Substitutions in a nanobody against a Tribolium castaneum UPAR/Ly6 domain protein

The surface that this nanobody covers on its target, a UPAR/Ly6 domain-containing protein from Tribolium castaneum, is built from strands, a helix and neighbouring loops. The strands present small and hydrophobic side chains, with acidic residues close by, while the helix mixes nonpolar, polar and charged groups.

Target sequence: MARVYSLKCYYCGSENCESPSEDNCDEEETYCVAVKIDPEKKDTDYVTAMGCATENIAKSTCRDVKQRGEGNCYDCQEDLCNEKLPELK

Starting nanobody: QVQLVESGGGLAQAGGSLRLSCAASGRTLGLNAMAWFRQPPGKEREFVAAGVWSAGSTYYADSVKGRFTISRDNAKNTVYLQMNSLKPEDTAVYYCAASFGISIRRAKYYFYWGQGTQVTVSS

Structure prediction before any mutation:
């Protein structure tokens, strides 16, 4: 029987976030994260990712992405809650 | 997009030391983590160490804690792995990897990889 307790998140690398896979998180990974960055502000060649994270990593990564003004990021704690990439501001 | 270049591998005696380097170039914006993995002969690739820049934190596999130290050059996208008290079981191809720093210990979350550098530790 599959484990009921582990958080499940959408998972993707930079090329496949339009059709992400599912990933079962490790015990310490209690957050899902989604991030989108436009580092050259060209509205092309985005850097995107989704996946499982520890609390410290989720919070620090999203804070850093937002502070640099190059993208957006969110975290959440329910199964498959990171389905959509964040909108850029 | 991102190129990672490892250097510093080679042959060492048990109890000796080696220092590996990994320089990242290309489109490195958005990279928040760099890590070392290794693949021992006949085994699967395994996590060794990582640094996460936004958190200023480092992570180690239990098998290397106290012997290996990951660090970076503050001015460059370069990380180092100082390997002390080497053991024959440290023999492996060592790979540098980079990611956005979401999941840290699992290879599937690293999307950029170097070609690897051989470390051989003889008894």
């Amino acid at each position: 029987m599959a484990r009921v307790y582990s958080l499940k998140c959408y998972y993707c690398g930079s090329e496949n976030c339009e059709s992400p896979s599912e990933d079962n998180c490790d015990e310490e990974e209690t957050y899902c994260v989604a991030v989108k960055i436009d580092p050259e502000k060209k509205d092309t060649d985005y850097v995107t990712a989704m996946g499982c994270a520890t609390e410290n990593i989720a919070k620090s990564t999203c804070r850093d992405v937002k502070q640099r003004g190059e993208g957006n990021c969110y975290d959440c704690q329910e199964d498959l809650c990171n389905e959509k990439l964040p909108e850029l501001k | 997009q991102v190129q990672l270049v490892e250097s510093g591998g080679g042959l060492a005696q048990a109890g000796g030391s080696l220092r590996l380097s990994c320089a990242a170039s290309g489109r490195t914006l958005g990279l928040n983590a760099m890590a070392w993995f290794r693949q021992p002969p006949g085994k699967e690739r395994e996590f060794v160490a990582a640094g996460v820049w936004s958190a200023g934190s480092t992570y180690y596999a239990d098998s290397v804690k106290g012997r290996f130290t990951i660090s970076r050059d503050n001015a460059k996208n370069t990380v180092y792995l100082q390997m002390n008290s080497l053991k024959p079981e440290d023999t492996a191809v060592y790979y540098c990897a980079a990611s956005f720093g979401i999941s840290i210990r699992r290879a599937k979350y690293y999307f950029y990889w170097g070609q690897g550098t051989q470390v051989t530790v003889s008894s």

Numbering runs sequentially along each chain and follows no antibody scheme. Structures and effects on binding are all computational judgements from a model of the interface, not measurements. Each mutant is made from, and compared with, the best design so far, called the reference. Substitutions are always in the binder.

Mutant 1. The Ser54 to Pro variant shows essentially unchanged predicted binding. This CDR2 serine rests against Asp64 of the target helix, whereas proline only grazes Asp64 and Arg68. The binder's Val52 also loses contact with target Ile57. The position seems tolerant, but the starting design remains the reference.

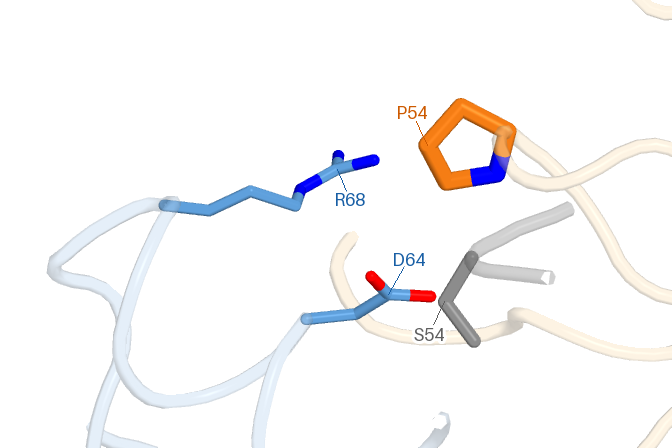
Ser54 to Pro near target Asp64 and Arg68, with the old binder laid onto the new pose; close-ups show old side chains in gray, new ones in orange and target residues in blue. Here and below, any dashes link polar atoms that lie close in one sampled model; some don't hold up in repeat predictions, and the text doesn't count them.

Mutant 2. With Ala55 to Asn and Ser103 to Gly in place, the binder is predicted to fall far below the reference. Asn55 in CDR2 gains a hydrogen bond to target Asn56. Gly103 in CDR3 keeps the backbone pairing with target Cys52 but lacks the hydroxyl that bonded to Glu29. That loss, with glycine's flexibility, is a plausible cause, although neither substitution is tested alone.

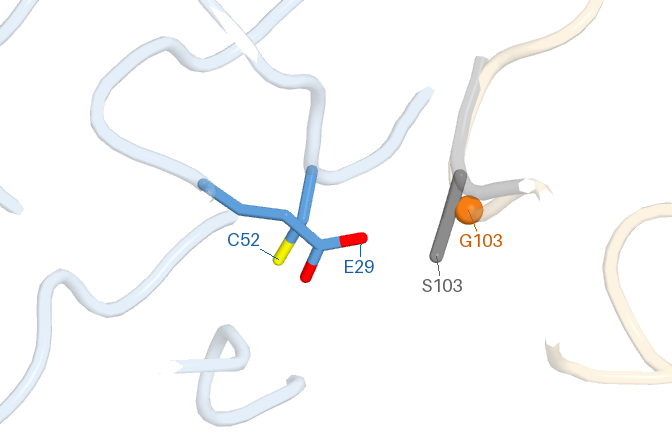
Ser103 to Gly, with target Glu29 and Cys52.

Mutant 3. On changing Gly101 to Ala, binding rises in the model. The backbone hydrogen bond from this CDR3 position to target Thr61 persists, and the neighbouring Phe100 gains contact with target Ile37. The added methyl group may steady the loop, since alanine allows fewer conformations than glycine. This mutant becomes the reference.

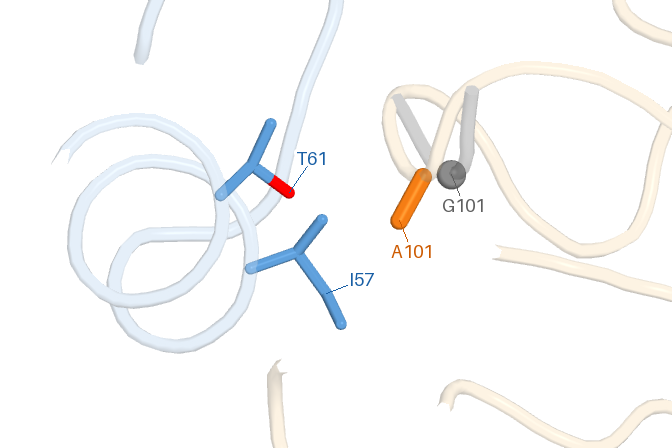
Gly101 to Ala, with target Ile57 and Thr61.

Mutant 4. Lys108 to Val is predicted to be highly detrimental to binding. Valine preserves both the backbone hydrogen bond and the packing that this CDR3 residue makes with target Tyr11, but the salt bridge to Asp23 disappears. We can infer that a positive charge reaching this acidic residue matters.

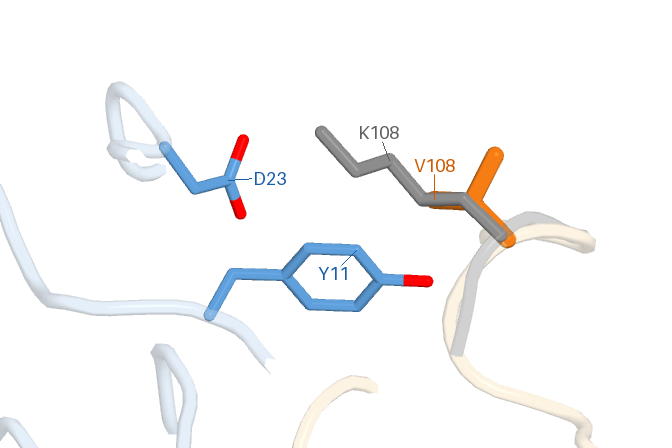
Lys108 to Val, with target Tyr11 and Asp23.

Mutant 5. For Phe111 to Val, the model reports impaired binding. The phenylalanine ring in CDR3 lies against target Tyr11 and Gly13, while valine reaches only Ser14. A short, branched side chain probably covers too little of this surface.

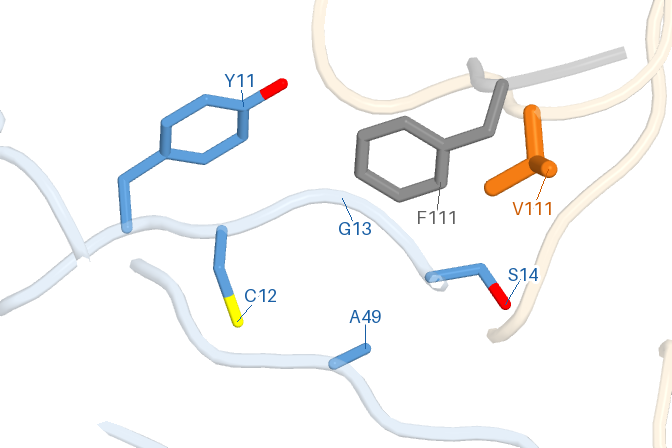
Phe111 to Val, with target Tyr11, Gly13 and Ser14.

Mutant 6. The variant combining Thr28 to Asp and Ser57 to Leu is improved in predicted binding. Neither old residue has a stable contact with the target. Asp28 in CDR1 now forms a salt bridge and a backbone hydrogen bond with target Arg68, while Leu57 in CDR2 brushes target Asn56 and Ile57. The binder's Asn32 and Ser54 gain hydrogen bonds to the helix, though some packing is lost elsewhere. The charge pair is an appealing explanation, but its share cannot be separated. Both substitutions enter the reference.

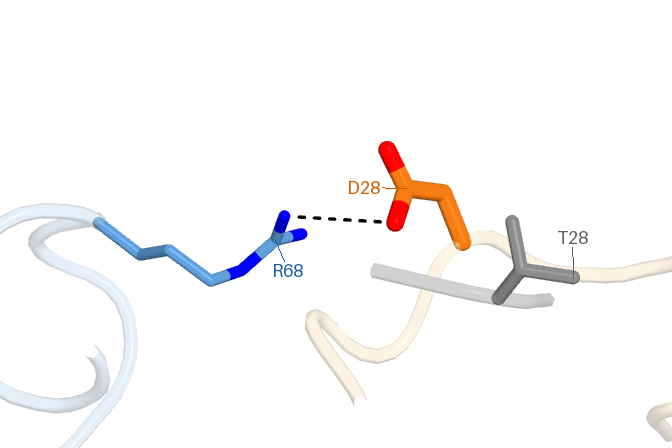
Thr28 to Asp beside target Arg68, with the old binder laid onto the new pose.

Mutant 7. The variant with Ile102 to Arg and Ser103 to Thr shows far poorer predicted binding. In the reference, Ile102 of CDR3 sits on target Val33, Ala49, Gly51 and Cys52, and Ser103 bonds to Glu29 and Cys52. The mutant cannot be placed reliably, so its contacts are unknown. Burying a charge on that nonpolar patch would be costly, though threonine may also contribute.

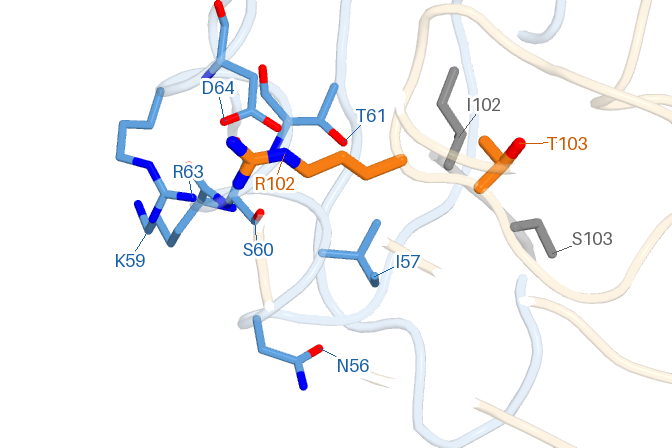
Ile102 to Arg and Ser103 to Thr laid onto the earlier pose, with target residues including Ile57, Ser60, Thr61 and Asp64.

Mutant 8. Carrying Ile102 to Thr and Arg106 to Phe, the binder appears in the model to underperform the reference severely. Again no trustworthy pose emerges. Threonine offers the strands less nonpolar surface, and phenylalanine cannot reproduce the salt bridges from Arg106 in CDR3 to target Asp23 and Glu29. This mutant alone cannot tell us which matters more.

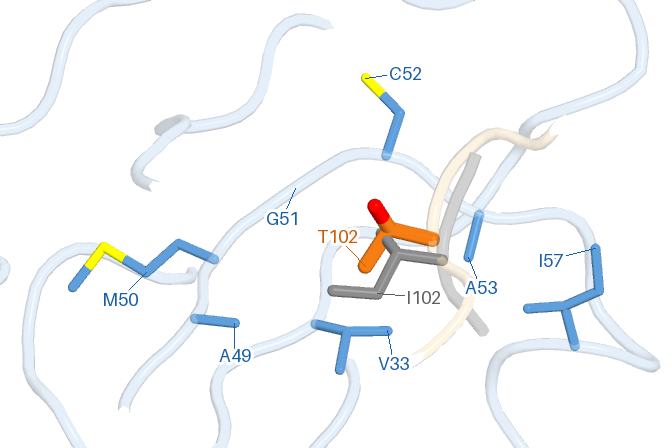
Ile102 to Thr, with target residues including Val33, Ala49, Gly51 and Cys52.

Mutant 9. After Ile104 to Val and Phe111 to Tyr, computed binding holds steady. The shorter Val104 in CDR3 keeps only a faint contact with target Ile57. Tyr111 stays against target Gly13 and Ser14 and exchanges Ala49 for Glu15. These conservative substitutions seem acceptable together, but they are not carried forward.

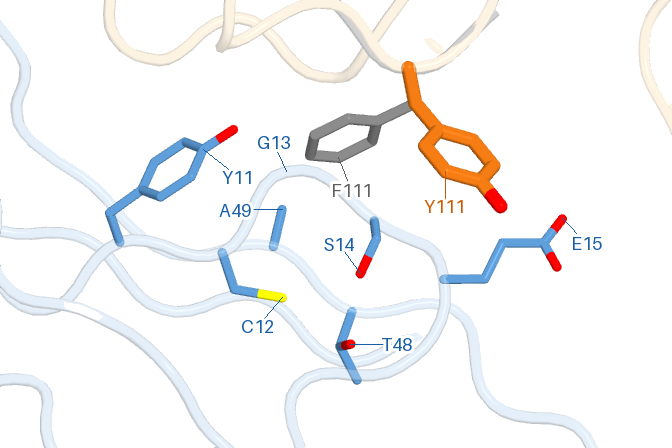
Phe111 to Tyr, with target Gly13, Ser14, Glu15 and Ala49.

Mutant 10. Tyr109 to Phe is likely, by the model, to be very damaging to binding. This CDR3 tyrosine lies against target Tyr11, Asp23 and Gly51, and hydrogen-bonds to Asp23 and the backbone of Cys52. Phenylalanine retains only the Tyr11 contact. Since the side chains differ by just a hydroxyl, that group probably anchors the ring.

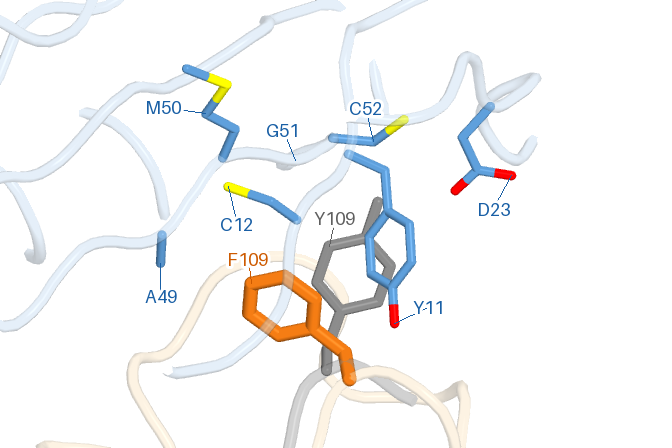
Tyr109 to Phe, with target Tyr11, Asp23, Gly51 and Cys52.

Mutant 11. The prediction for Phe100 to Leu with Ala101 to Arg is impaired binding. Phe100 contacts target Val35, Ile37 and Val65, whereas leucine moves to Val47, Thr48 and Ala49. Arg101 gives up the contact with target Ile57 but adds hydrogen bonds to Ser60 and Thr61 and a salt bridge to Asp64. Meanwhile the binder's Asp28 and Asn32 lose hydrogen bonds to the helix. The new polar contacts apparently fail to repay what is disturbed.

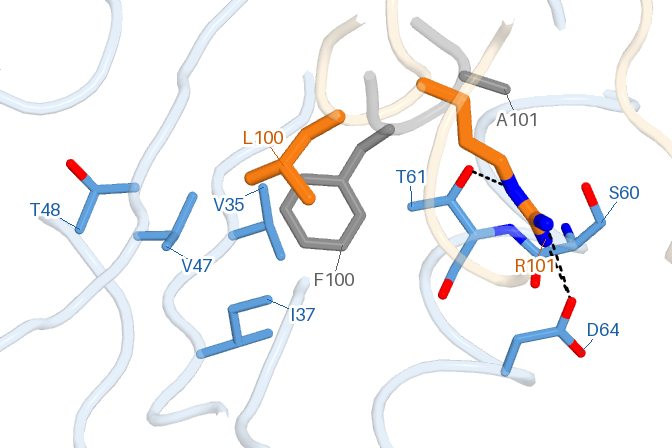
Phe100 to Leu and Ala101 to Arg, with target residues including Val35, Ile37, Thr61 and Asp64.

Mutant 12. The variant bearing Val52 to Trp and Phe111 to Tyr is greatly impaired in modelled binding. Val52 in CDR2 rests on target Ile57, but tryptophan merely skims Thr61. The pose shifts, Tyr111 keeps only target Gly13, and Phe100 leaves target Val35 and Val65. Because Tyr111 is tolerated in mutant 9, the bulky tryptophan is the likelier cause.

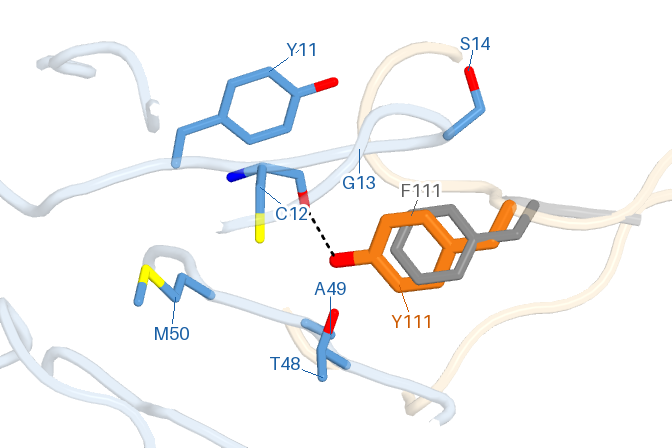
Phe111 to Tyr, with target residues including Gly13, Ser14 and Ala49.

Mutant 13. The Tyr109 to Pro variant shows much weaker predicted binding. Proline still touches target Tyr11 but loses Asp23, Gly51 and Cys52, as phenylalanine does. The binder's Ala101 and Ser103 also lose their hydrogen bonds to target Thr61 and Glu29, respectively, suggesting that the disturbance spreads along CDR3.

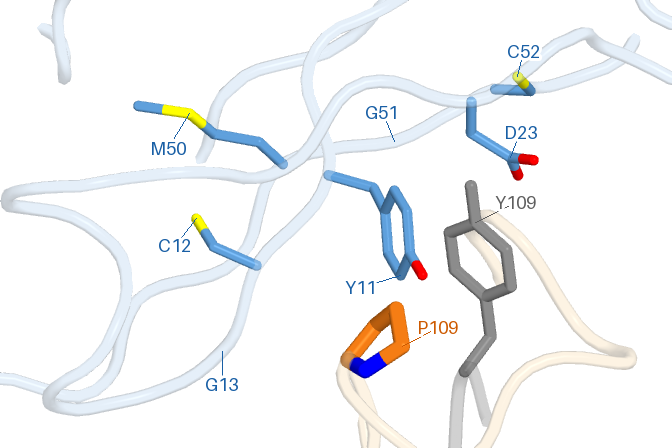
Tyr109 to Pro, with target Tyr11, Asp23, Gly51 and Cys52.

Mutant 14. With Tyr59 to Gln and Tyr112 to Leu, the binder is expected to underperform the reference. Gln59 in CDR2 loses a light contact with target Asn56 and Ile57, and Leu112 in CDR3 grazes target Tyr46 instead of Val47. Such marginal contacts explain little. The loss of CDR1 interactions with target Pro39, Thr61 and Arg68 may matter more.

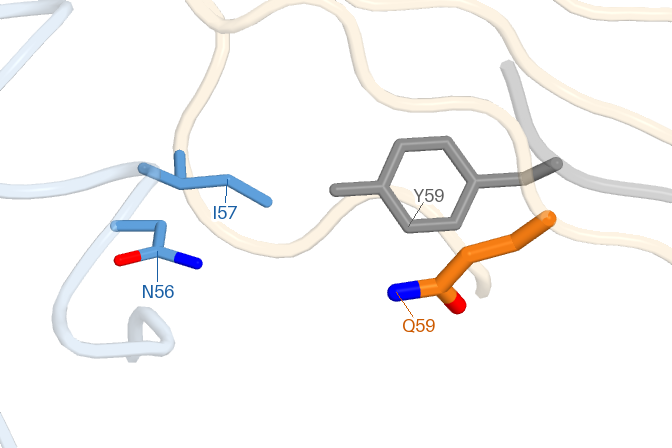
Tyr59 to Gln, with target Asn56 and Ile57.

Mutant 15. On introducing Ala101 to Ile and Tyr109 to Met, modelled binding drops sharply. The model finds no dependable placement. Methionine cannot supply the tyrosine's hydrogen bonds to target Asp23 and Cys52, consistent with mutants 10 and 13. Isoleucine may also crowd the helix near target Ile57 and Thr61, but its effect is not isolated.

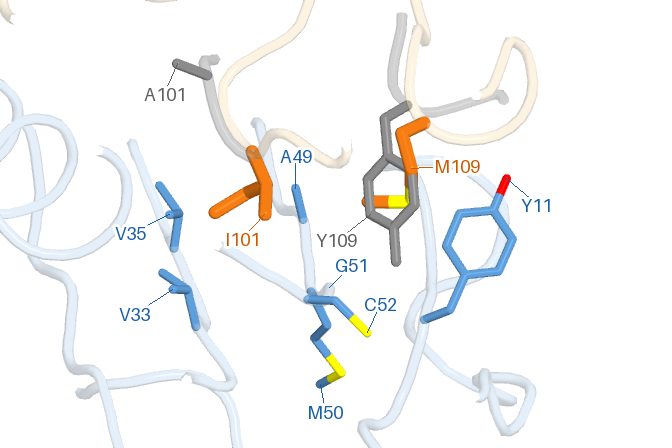
Ala101 to Ile and Tyr109 to Met, with target residues including Tyr11, Val33, Gly51 and Cys52.

Mutant 16. Trp53 to Phe together with Ile102 to Leu is predicted to benefit binding. Position 53 in CDR2 has no persistent target contact either way. Leu102 keeps target Val33 and exchanges Ala49, Gly51 and Cys52 for Met50, while the binder's Tyr59 replaces Val52 against target Ile57. Leucine preserves the nonpolar character of the site, but the contacts do not clearly explain the gain. Both substitutions join the reference.

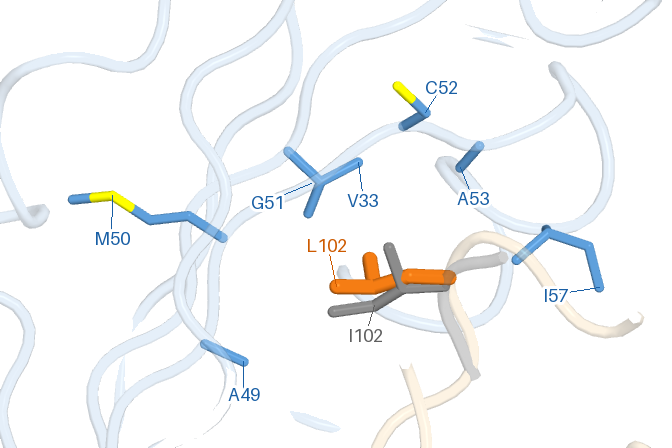
Ile102 to Leu, with target residues including Val33, Ala49, Met50 and Gly51.

Mutant 17. For Tyr59 to Thr with Arg106 to Phe, the model indicates about unaltered binding. Thr59 loses contact with target Ile57, and Phe106 trades the salt bridges to target Asp23 and Glu29 for packing against Asp26. Those bridges therefore seem dispensable here, which points toward Thr102 as the main problem in mutant 8. The reference stays.

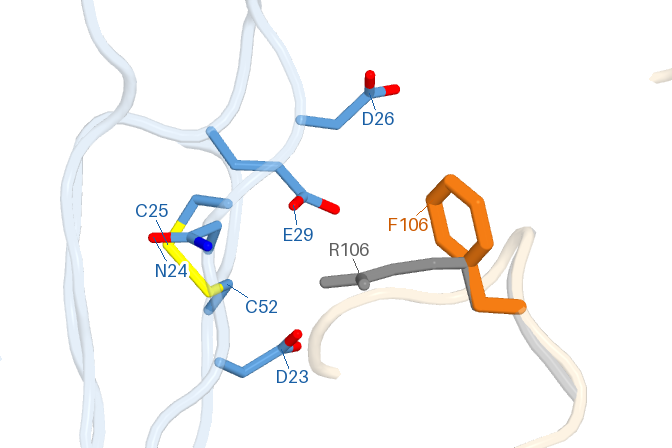
Arg106 to Phe, with target Asp23, Asp26 and Glu29.

Mutant 18. In predicted binding, the Leu102 to Arg variant is severely impaired. Leucine rests on target Val33 and Met50, and arginine leaves the complex without a credible pose. This single substitution supports the inference from mutants 7 and 8 that the site needs a hydrophobic side chain.

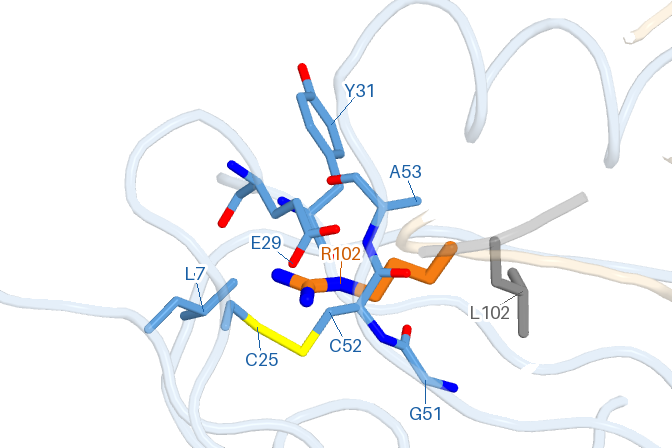
Leu102 to Arg laid onto the earlier pose, with target residues including Glu29, Tyr31, Gly51 and Cys52.

Mutant 19. The Phe111 to Leu variant shows roughly unchanged computed binding. Leucine moves from target Gly13 and Ala49 to Ser14, and the binder's Arg27 and Tyr112 gain contacts with target Glu40 and Glu15, respectively. Valine also reaches Ser14 yet fares worse, so size may count for more here than aromaticity. The reference is retained.

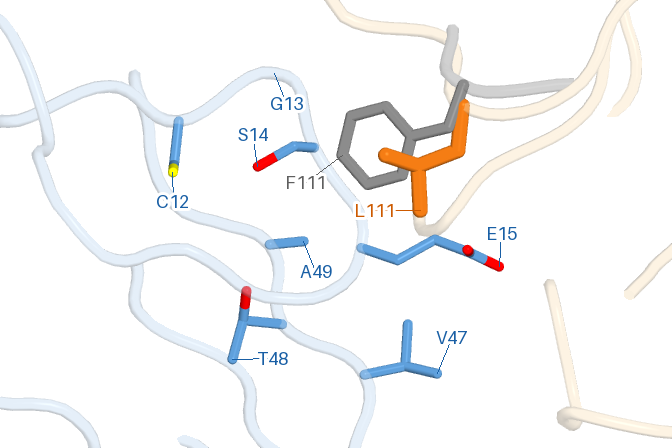
Phe111 to Leu, with target Gly13, Ser14 and Ala49.

The best design overall is mutant 16, which carries Thr28 to Asp, Trp53 to Phe, Ser57 to Leu, Gly101 to Ala and Ile102 to Leu. It is predicted to bind far better than the starting nanobody, with a confidently modelled interface.

Final sequence: QVQLVESGGGLAQAGGSLRLSCAASGRDLGLNAMAWFRQPPGKEREFVAAGVFSAGLTYYADSVKGRFTISRDNAKNTVYLQMNSLKPEDTAVYYCAASFALSIRRAKYYFYWGQGTQVTVSS

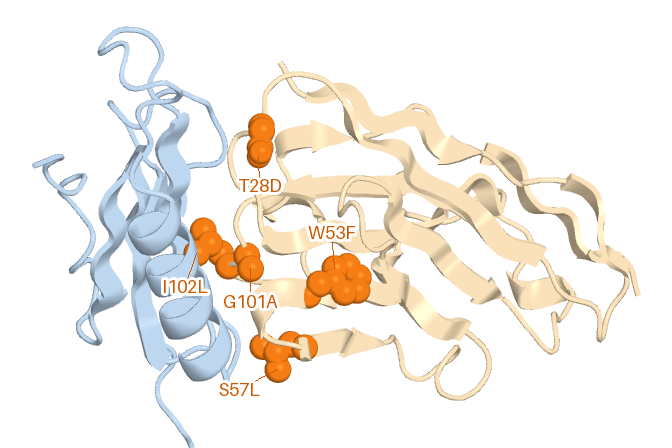
The final complex, with the target in pale blue, the binder in pale orange and side chains that differ from the start as orange spheres.

For this target, the predictions favor an interface carried mainly by CDR3. It needs a hydrophobic residue such as leucine or isoleucine at 102, over target Val33 and Met50; tyrosine at 109, bonding to target Asp23 and Cys52; and lysine at 108, pairing with Asp23. Alanine is preferred to glycine at 101. With less certainty, since they are changed only in pairs, the predictions favor Phe100 against target Val35, Ile37 and Val65, Ser103 beside Glu29, and Asp28 opposite Arg68.

Binder positions 54, 104 and 106 appear more forgiving, and 111 accepts phenylalanine, tyrosine or leucine. The predictions argue against charged or polar side chains at 102, losing the hydroxyl at 109 or the charge at 108, shrinking 111 to valine and, probably, placing a bulky ring at 52.